Interviewer: A tyrosine stands out on one helix of the site, among lysine and arginine side chains. The target is a bacterial HTH MerR-type domain-containing protein, and the binder is a 93-residue minibinder.

The target sequence is: MKIGELSQRTRTPTKTIRYYEEIGVLPVPERAPNGYRDYLEDAVDRLAFVREAQATGLTLTEIASILDLRSQGEATCHHVIDLLERHLTAIDRHLKTLRQTRRQLVTLTDRARSLDPAQCRDPNRCQTIAGGLERKTPNDGRHLHTTPGHHH

The starting binder is: GRSADELLEEIRRRLDEAGRSMSLEEALQVLREAFREFAFHDDDDGDEEADEEFRRLFRESLRLFREFARRLGVSEDEANLLQSQLEQFVFQQ

Co-folded model of the target and the binder:
Amino acid sequence: MKIGELSQRTRTPTKTIRYYEEIGVLPVPERAPNGYRDYLEDAVDRLAFVREAQATGLTLTEIASILDLRSQGEATCHHVIDLLERHLTAIDRHLKTLRQTRRQLVTLTDRARSLDPAQCRDPNRCQTIAGGLERKTPNDGRHLHTTPGHHH
Amino acid sequence: GRSADELLEEIRRRLDEAGRSMSLEEALQVLREAFREFAFHDDDDGDEEADEEFRRLFRESLRLFREFARRLGVSEDEANLLQSQLEQFVFQQ
């Protein structure tokens, strides 16, 4: 099939398909007698695999190394396991960072909810993140609020 | 839109000027903004020059991103995770 048909069937832009060929994620296709790229049906399955692997957070270079080693057989299992374990470790670090950001947003939200509405008319006291939680407005209520903030 | 050369110069400038005051996640956002501003020509039969300009923008911006990660002392594994987010943004809908 031509690149346009492959693109439509896989919902993958032609520029993406050409980049995947350049970096070895997709094998270079054979040329038809008229000189254009002729993709086989296995290209459809390969692009589906790449899409699934990217969704787990692997880089295109890592995916290319997995695909290259699969053509060679043994020892590939240890390389793939090592990649996945290092990837999980990186994800765990990101989760820790997101939890820290979430705690900061909870603190900001709690302070904003305890502010006197009259203080919101002062732009330096009502909404300043730069003043940073400079002080909580006096209110009797202390609330333990874990309202989800958006993460960064 | 903007050309790859203009965007690469802006990326390089912003990363160089920021030094250690910018996190790697903030650098990723700089790259995402550049790809949003990229002027590419969407020709029906795949313009080879436009595709090459796009690939050049990605290769070079990724090189700048990885150099910046090394200067920040970010591990290769964490840089890979953030690179994968850029790749999903650029190559997936």
């Amino acid at each position: 099939m031509k690149i346009g048909e492959l693109s439509q069937r896989t919902r993958t832009p032609t520029k993406t398909i050409r980049y995947y060929e350049e970096i070895g994620v997709l094998p270079v296709p054979e040329r038809a007698p008229n000189g254009y790229r002729d993709y086989l049906e296995d290209a459809v399955d390969r692009l589906a695999f790449v899409r699934e692997a990217q969704a787990t957070g692997l880089t295109l270079t890592e995916i290319a190394s997995i695909l290259d080693l699969r053509s060679q057989g043994e020892a590939t299992c240890h390389h793939v396991i090592d990649l996945l374990e290092r990837h999980l470790t990186a994800i765990d670090r990101h989760l820790k960072t997101l939890r820290q950001t979430r705690r900061q947003l909870v603190t900001l939200t709690d302070r904003a909810r305890s502010l006197d509405p009259a203080q919101c008319r002062d732009p330096n006291r009502c909404q300043t993140i730069a003043g940073g939680l400079e002080r909580k407005t006096p209110n009797d209520g202390r609330h333990l609020h874990t309202t989800p903030g958006h993460h960064h | 839109g903007r050309s790859a050369d203009e965007l690469l110069e802006e990326i390089r400038r912003r990363l160089d000027e920021a030094g250690r005051s910018m996190s790697l996640e903030e650098a990723l956002q700089v790259l995402r903004e550049a790809f949003r501003e990229f002027a590419f020509h969407d020709d029906d039969d795949g313009d080879e020059e436009a595709d090459e300009e796009f690939r050049r923008l990605f290769r070079e911006s990724l090189r700048l991103f990885r150099e910046f990660a090394r200067r920040l002392g970010v591990s290769e594994d964490e840089a890979n995770l953030l690179q994968s987010q850029l790749e999903q943004f650029v190559f997936q809908q």

How should we read the results?

Designer: All structures and binding outcomes here come from a model, and none is measured. Each design makes one edit to the incumbent, the best binder so far, and is compared with it.

Interviewer: What happens with Phe58 to Ala, in the binder's third helix?

Designer: Predicted binding is much weaker. Phe58 rests against that tyrosine, the target's Tyr19. Alanine still reaches it, but the binder shifts, with Arg55 leaving Tyr19 and Asn80 and Gln83 leaving the target's Thr59. A methyl group probably cannot brace the interface as a ring does.

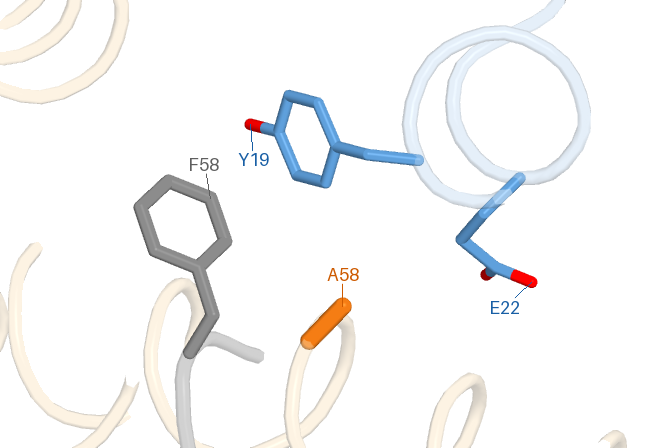
Phe58 to Ala beside target Tyr19 and Glu22, with the old side chain gray, the new one orange and target residues blue. The close-ups each come from a single predicted structure, whose polar contacts are dashed; the text counts only contacts that most of the models share.

Interviewer: And Leu81 to Gln, in the fourth helix?

Designer: It comes out behind in the prediction. Leucine lies against the target's Ile91 and His94, whereas glutamine only grazes target His87. The binder moves, and its Ser84 loses a hydrogen bond to the backbone of target Gly57. A polar amide seems poorly suited to this greasy patch.

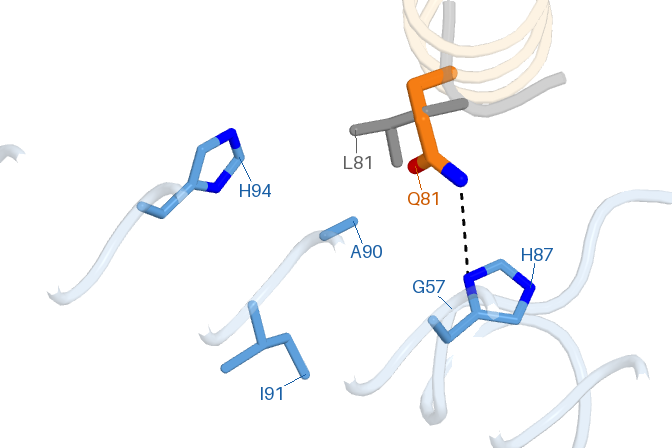
Leu81 to Gln, with target His87, Ile91 and His94.

Interviewer: What about Gln83 to Met?

Designer: That is predicted to weaken binding. Glutamine sits against Thr59 in a target loop, and methionine hardly meets it. Extra hydrophobicity presumably offers little if the side chain does not settle onto the surface.

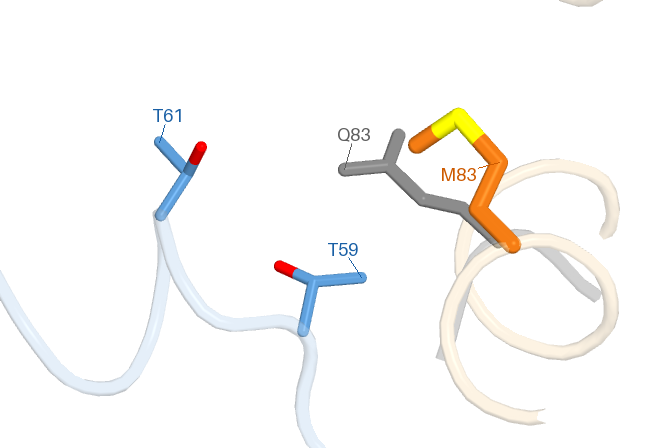
Gln83 to Met, with target Thr59 and Thr61.

Interviewer: How does Leu81 to Val fare?

Designer: Predicted binding is about the same, so leucine stays. Valine keeps the target's Ile91 and trades His94 for Ala90. Set beside glutamine, this suggests that nonpolar character matters more here than exact size.

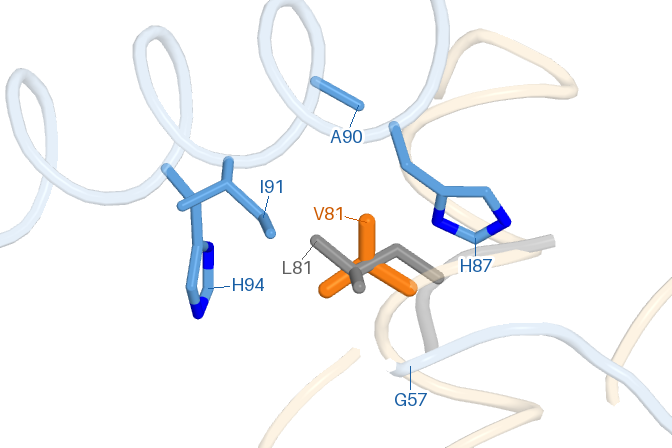
Leu81 to Val, with target Ala90, Ile91 and His94.

Interviewer: And Asn80 to Tyr?

Designer: It comes out level in the prediction and is not kept. Asparagine touches the target's Thr59 and hydrogen-bonds to Glu62. Tyrosine does both, reaches Ala90 and His87, and hydrogen-bonds to the histidine too. Elsewhere, the binder's Asp42 gains hydrogen bonds to target Thr14, while Gln83 loses Thr59. A broader footprint need not improve the prediction.

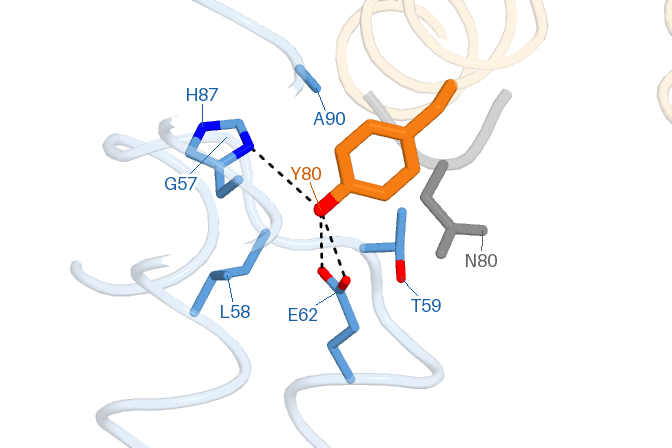
Asn80 to Tyr, with target Thr59, Glu62, His87 and Ala90.

Interviewer: What does Asp45 to Phe do, in the loop before the binder's third helix?

Designer: It leaves predicted binding essentially unchanged. Neither side chain makes lasting contact with the target, so the ring apparently has nothing to lean on.

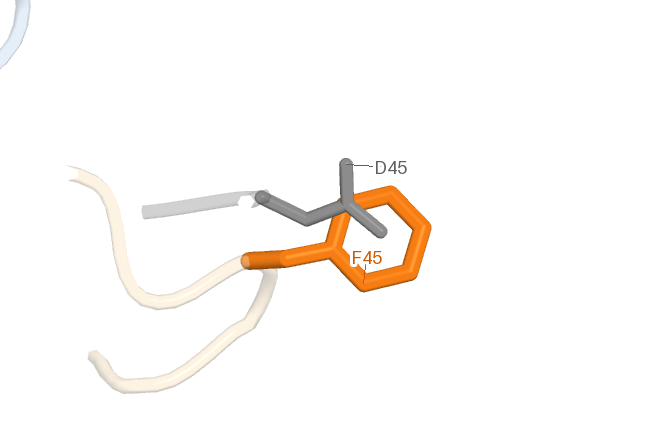
Asp45 to Phe, with no target residue near enough to draw.

Interviewer: And next door, Gly46 to Ser?

Designer: The prediction hardly moves. Serine restricts the backbone more than glycine does, but neither engages the target consistently. Both loop edits are left behind.

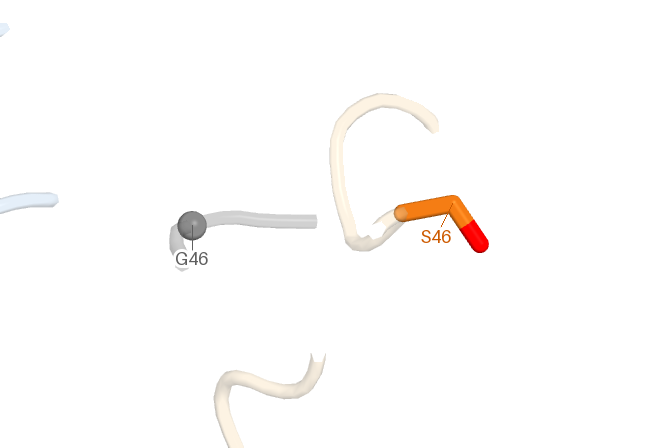
Gly46 to Ser, with the old binder overlaid on the new pose and no target residue within drawing range.

Interviewer: What about Glu48 to Tyr, in the third helix?

Designer: Predicted binding is about equal, and glutamate stays. It forms salt bridges with the target's Arg18 and Arg37, while tyrosine finds no stable partner. Those bridges appear dispensable, perhaps because water competes well for exposed charges.

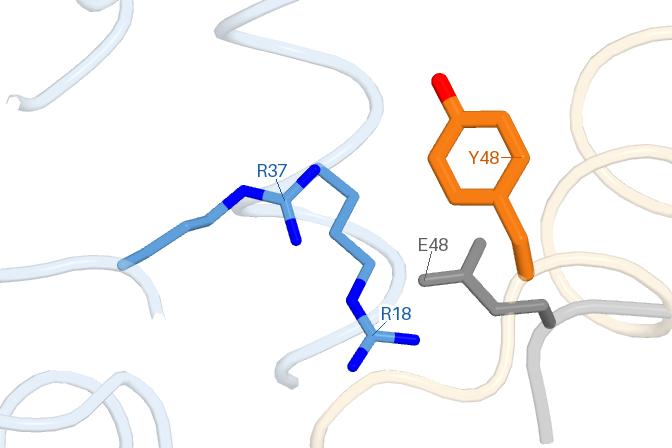
Glu48 to Tyr, with target Arg18 and Arg37.

Interviewer: How about Glu78 to Leu, in the fourth helix?

Designer: This edit is predicted to weaken binding. Glutamate only brushes the target's Ala90, Arg93 and His94. Leucine settles against His94, but the binder's Leu81 loses that histidine and Asn80 loses target Thr59. The negative charge may be useful near Arg93 even without a salt bridge.

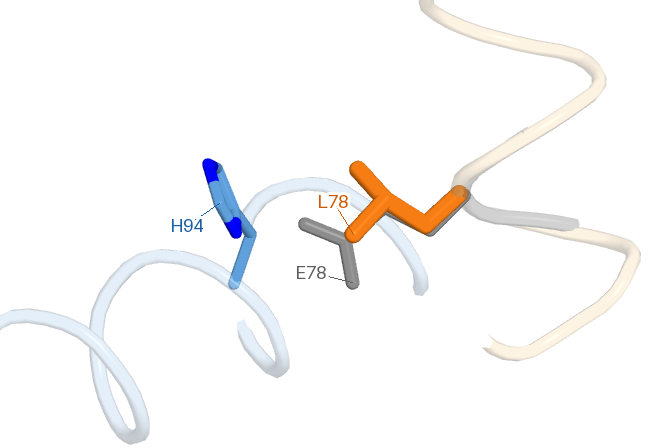
Leu replacing Glu78 beside target His94, with the old binder overlaid on the new pose.

Interviewer: And Glu87 to Phe?

Designer: It falls far behind in the prediction. Glutamate lies against the target's Thr59 and Leu60 and hydrogen-bonds to the Leu60 backbone. With phenylalanine there is no reliable placement of the binder, so I cannot describe new contacts. The ring cannot accept that bond and may also be too bulky.

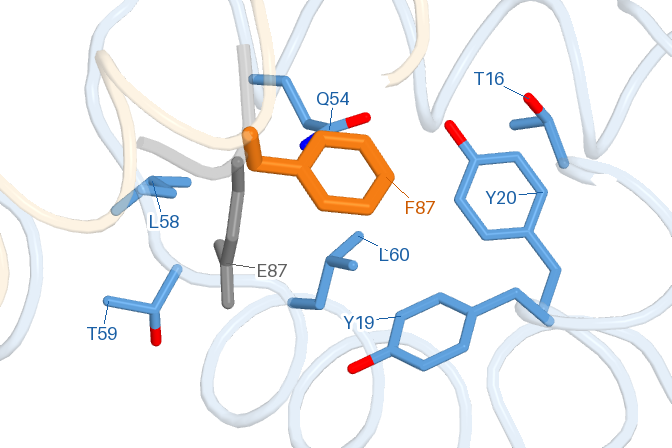
Glu87 to Phe, with target Tyr19, Thr59 and Leu60.

Interviewer: What comes of Asp45 to Asn?

Designer: Predicted binding is much the same, and the incumbent stands. Like aspartate and phenylalanine, asparagine has no persistent target partner here, so this position seems not to need its charge.

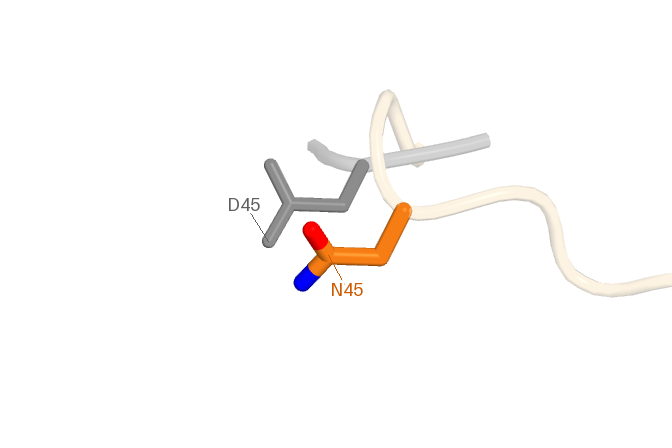
Asp45 to Asn, with no target residue close enough to show.

Interviewer: And Leu82 to Phe, in the fourth helix?

Designer: It is predicted to strengthen binding, and this design becomes the incumbent. Leucine just skims the target's His94, while phenylalanine rests against it. The larger, flat side chain plausibly closes a gap beside the histidine ring. The gain comes even though the binder's Gln88 no longer lies against target Gln54.

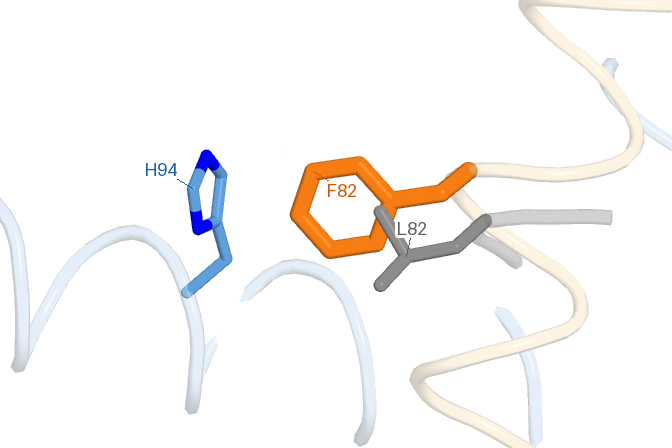
Leu82 to Phe, with target His94.

Interviewer: With Phe82 in place, what does Glu78 to Lys do?

Designer: Predicted binding is far weaker. Glutamate's light touch on the target's Ala90 and His94 disappears, and lysine finds no regular partner. The binder shifts, pulling Asp77 off target Arg86 and Asn80 off Thr59 and Glu62. Removing the charge with leucine hurts and reversing it hurts badly, which suggests this arginine-bearing target helix prefers an acid nearby.

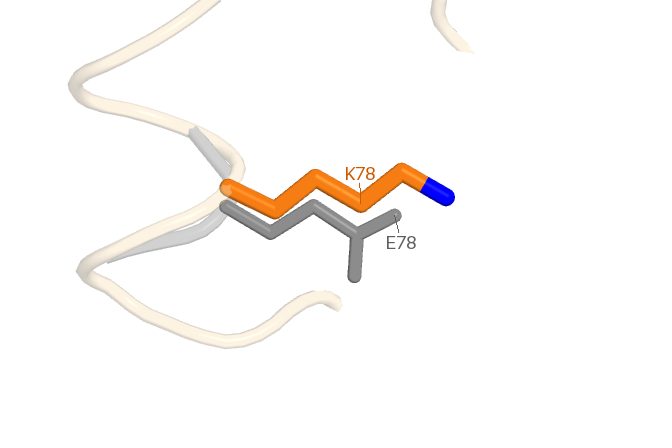
Glu78 to Lys, with the old binder overlaid on the new pose and no target residue near enough to draw.

Interviewer: And Leu81 to Asp?

Designer: It comes out a long way behind in the prediction. In the incumbent, leucine nestles against the target's Ala90 and Ile91, while aspartate merely grazes His94. The binder moves, losing contacts with target Arg86 and Thr59. Burying a charge is costly, and this fits the glutamine and valine results: the position appears to need a nonpolar side chain.

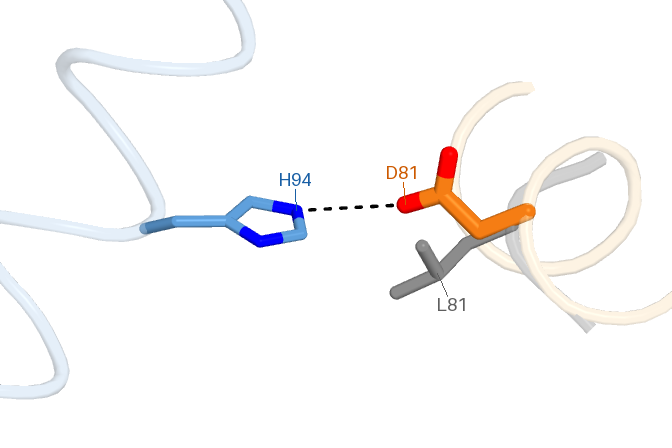
Leu81 to Asp beside target His94, with the old binder overlaid on the new pose.

Interviewer: What about Arg59 to His, in the binder's third helix?

Designer: This design comes out ahead in the prediction and takes over as the incumbent. Arginine forms a salt bridge with the target's Glu22. Histidine gives that up to lie against Tyr19 and hydrogen-bond to it. The binder's Asp42 also gains hydrogen bonds to target Thr14 and the Lys15 backbone, plus a salt bridge with Arg18. A compact polar ring seems to suit the tyrosine, though the loop contacts may share the credit.

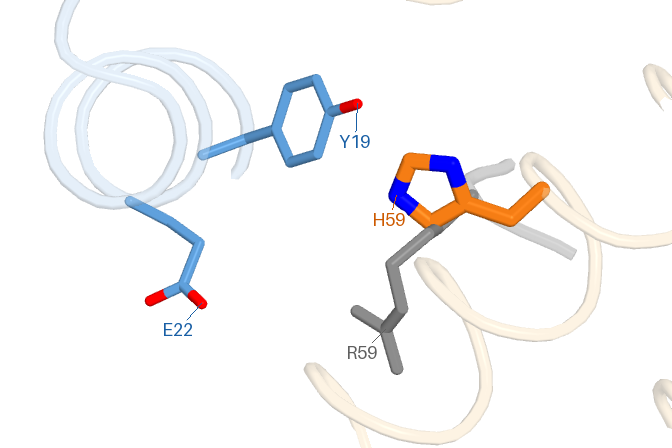
Arg59 to His, with target Tyr19 and Glu22.

Interviewer: And Glu26 to Gln, in the binder's second helix?

Designer: There is no real change in predicted binding, so it is not adopted. Neither residue holds a contact with the target, which probably explains why losing the charge matters little.

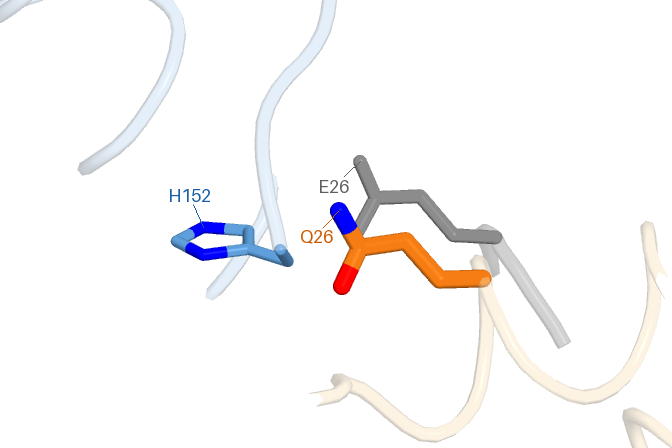
Glu26 to Gln, with target His152.

Interviewer: How does the binder's Asp42 to Phe fare?

Designer: Predicted binding is weaker. Aspartate hydrogen-bonds to the target's Thr14 side chain and to the backbone of Thr14 and Lys15, and pairs with Arg18. Phenylalanine only leans on Lys15, while the binder's Phe40 and Phe54 lose their hold on that lysine. A small acid likely fits these hydrogen-bond donors in a way a ring cannot.

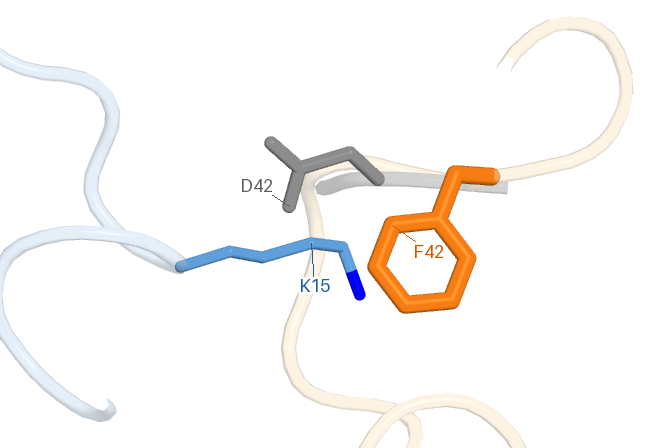
Asp42 to Phe beside target Lys15, with the old binder overlaid on the new pose.

Interviewer: Which design is best overall?

Designer: The one carrying Leu82 to Phe and Arg59 to His. Its predicted binding is much stronger than the starting binder's, and its interface is modelled with confidence.

Its sequence is: GRSADELLEEIRRRLDEAGRSMSLEEALQVLREAFREFAFHDDDDGDEEADEEFRRLFHESLRLFREFARRLGVSEDEANLFQSQLEQFVFQQ

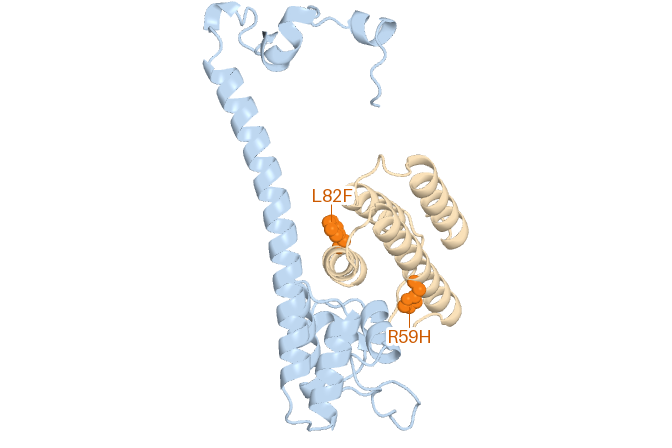
The final complex, with the target pale blue, the binder pale orange and the side chains that differ from the start as orange spheres.

Interviewer: So what does this target want from a binder?

Designer: The predictions favor rings around the target's Tyr19, supplied by binder Phe58 and His59, and another against target His94, supplied by Phe82. Binder Phe91 also lies against Tyr19, though no edit tests it. Position 81 needs a nonpolar side chain for the patch around target Ile91, with leucine and valine both serving.

Among the binder's polar residues, the predictions favor Glu87 at the target's Leu60 backbone, Gln83 against Thr59, Asp42 beside Thr14, Lys15 and Arg18, and Glu78 near the helix bearing Arg93.

They argue against shrinking binder position 58 to alanine, putting polar groups at 81, replacing the acids at 42 and 87 with phenylalanine, or removing the charge at 78, and especially against reversing it. The edits tried at binder positions 26, 45, 46, 48 and 80 make little predicted difference.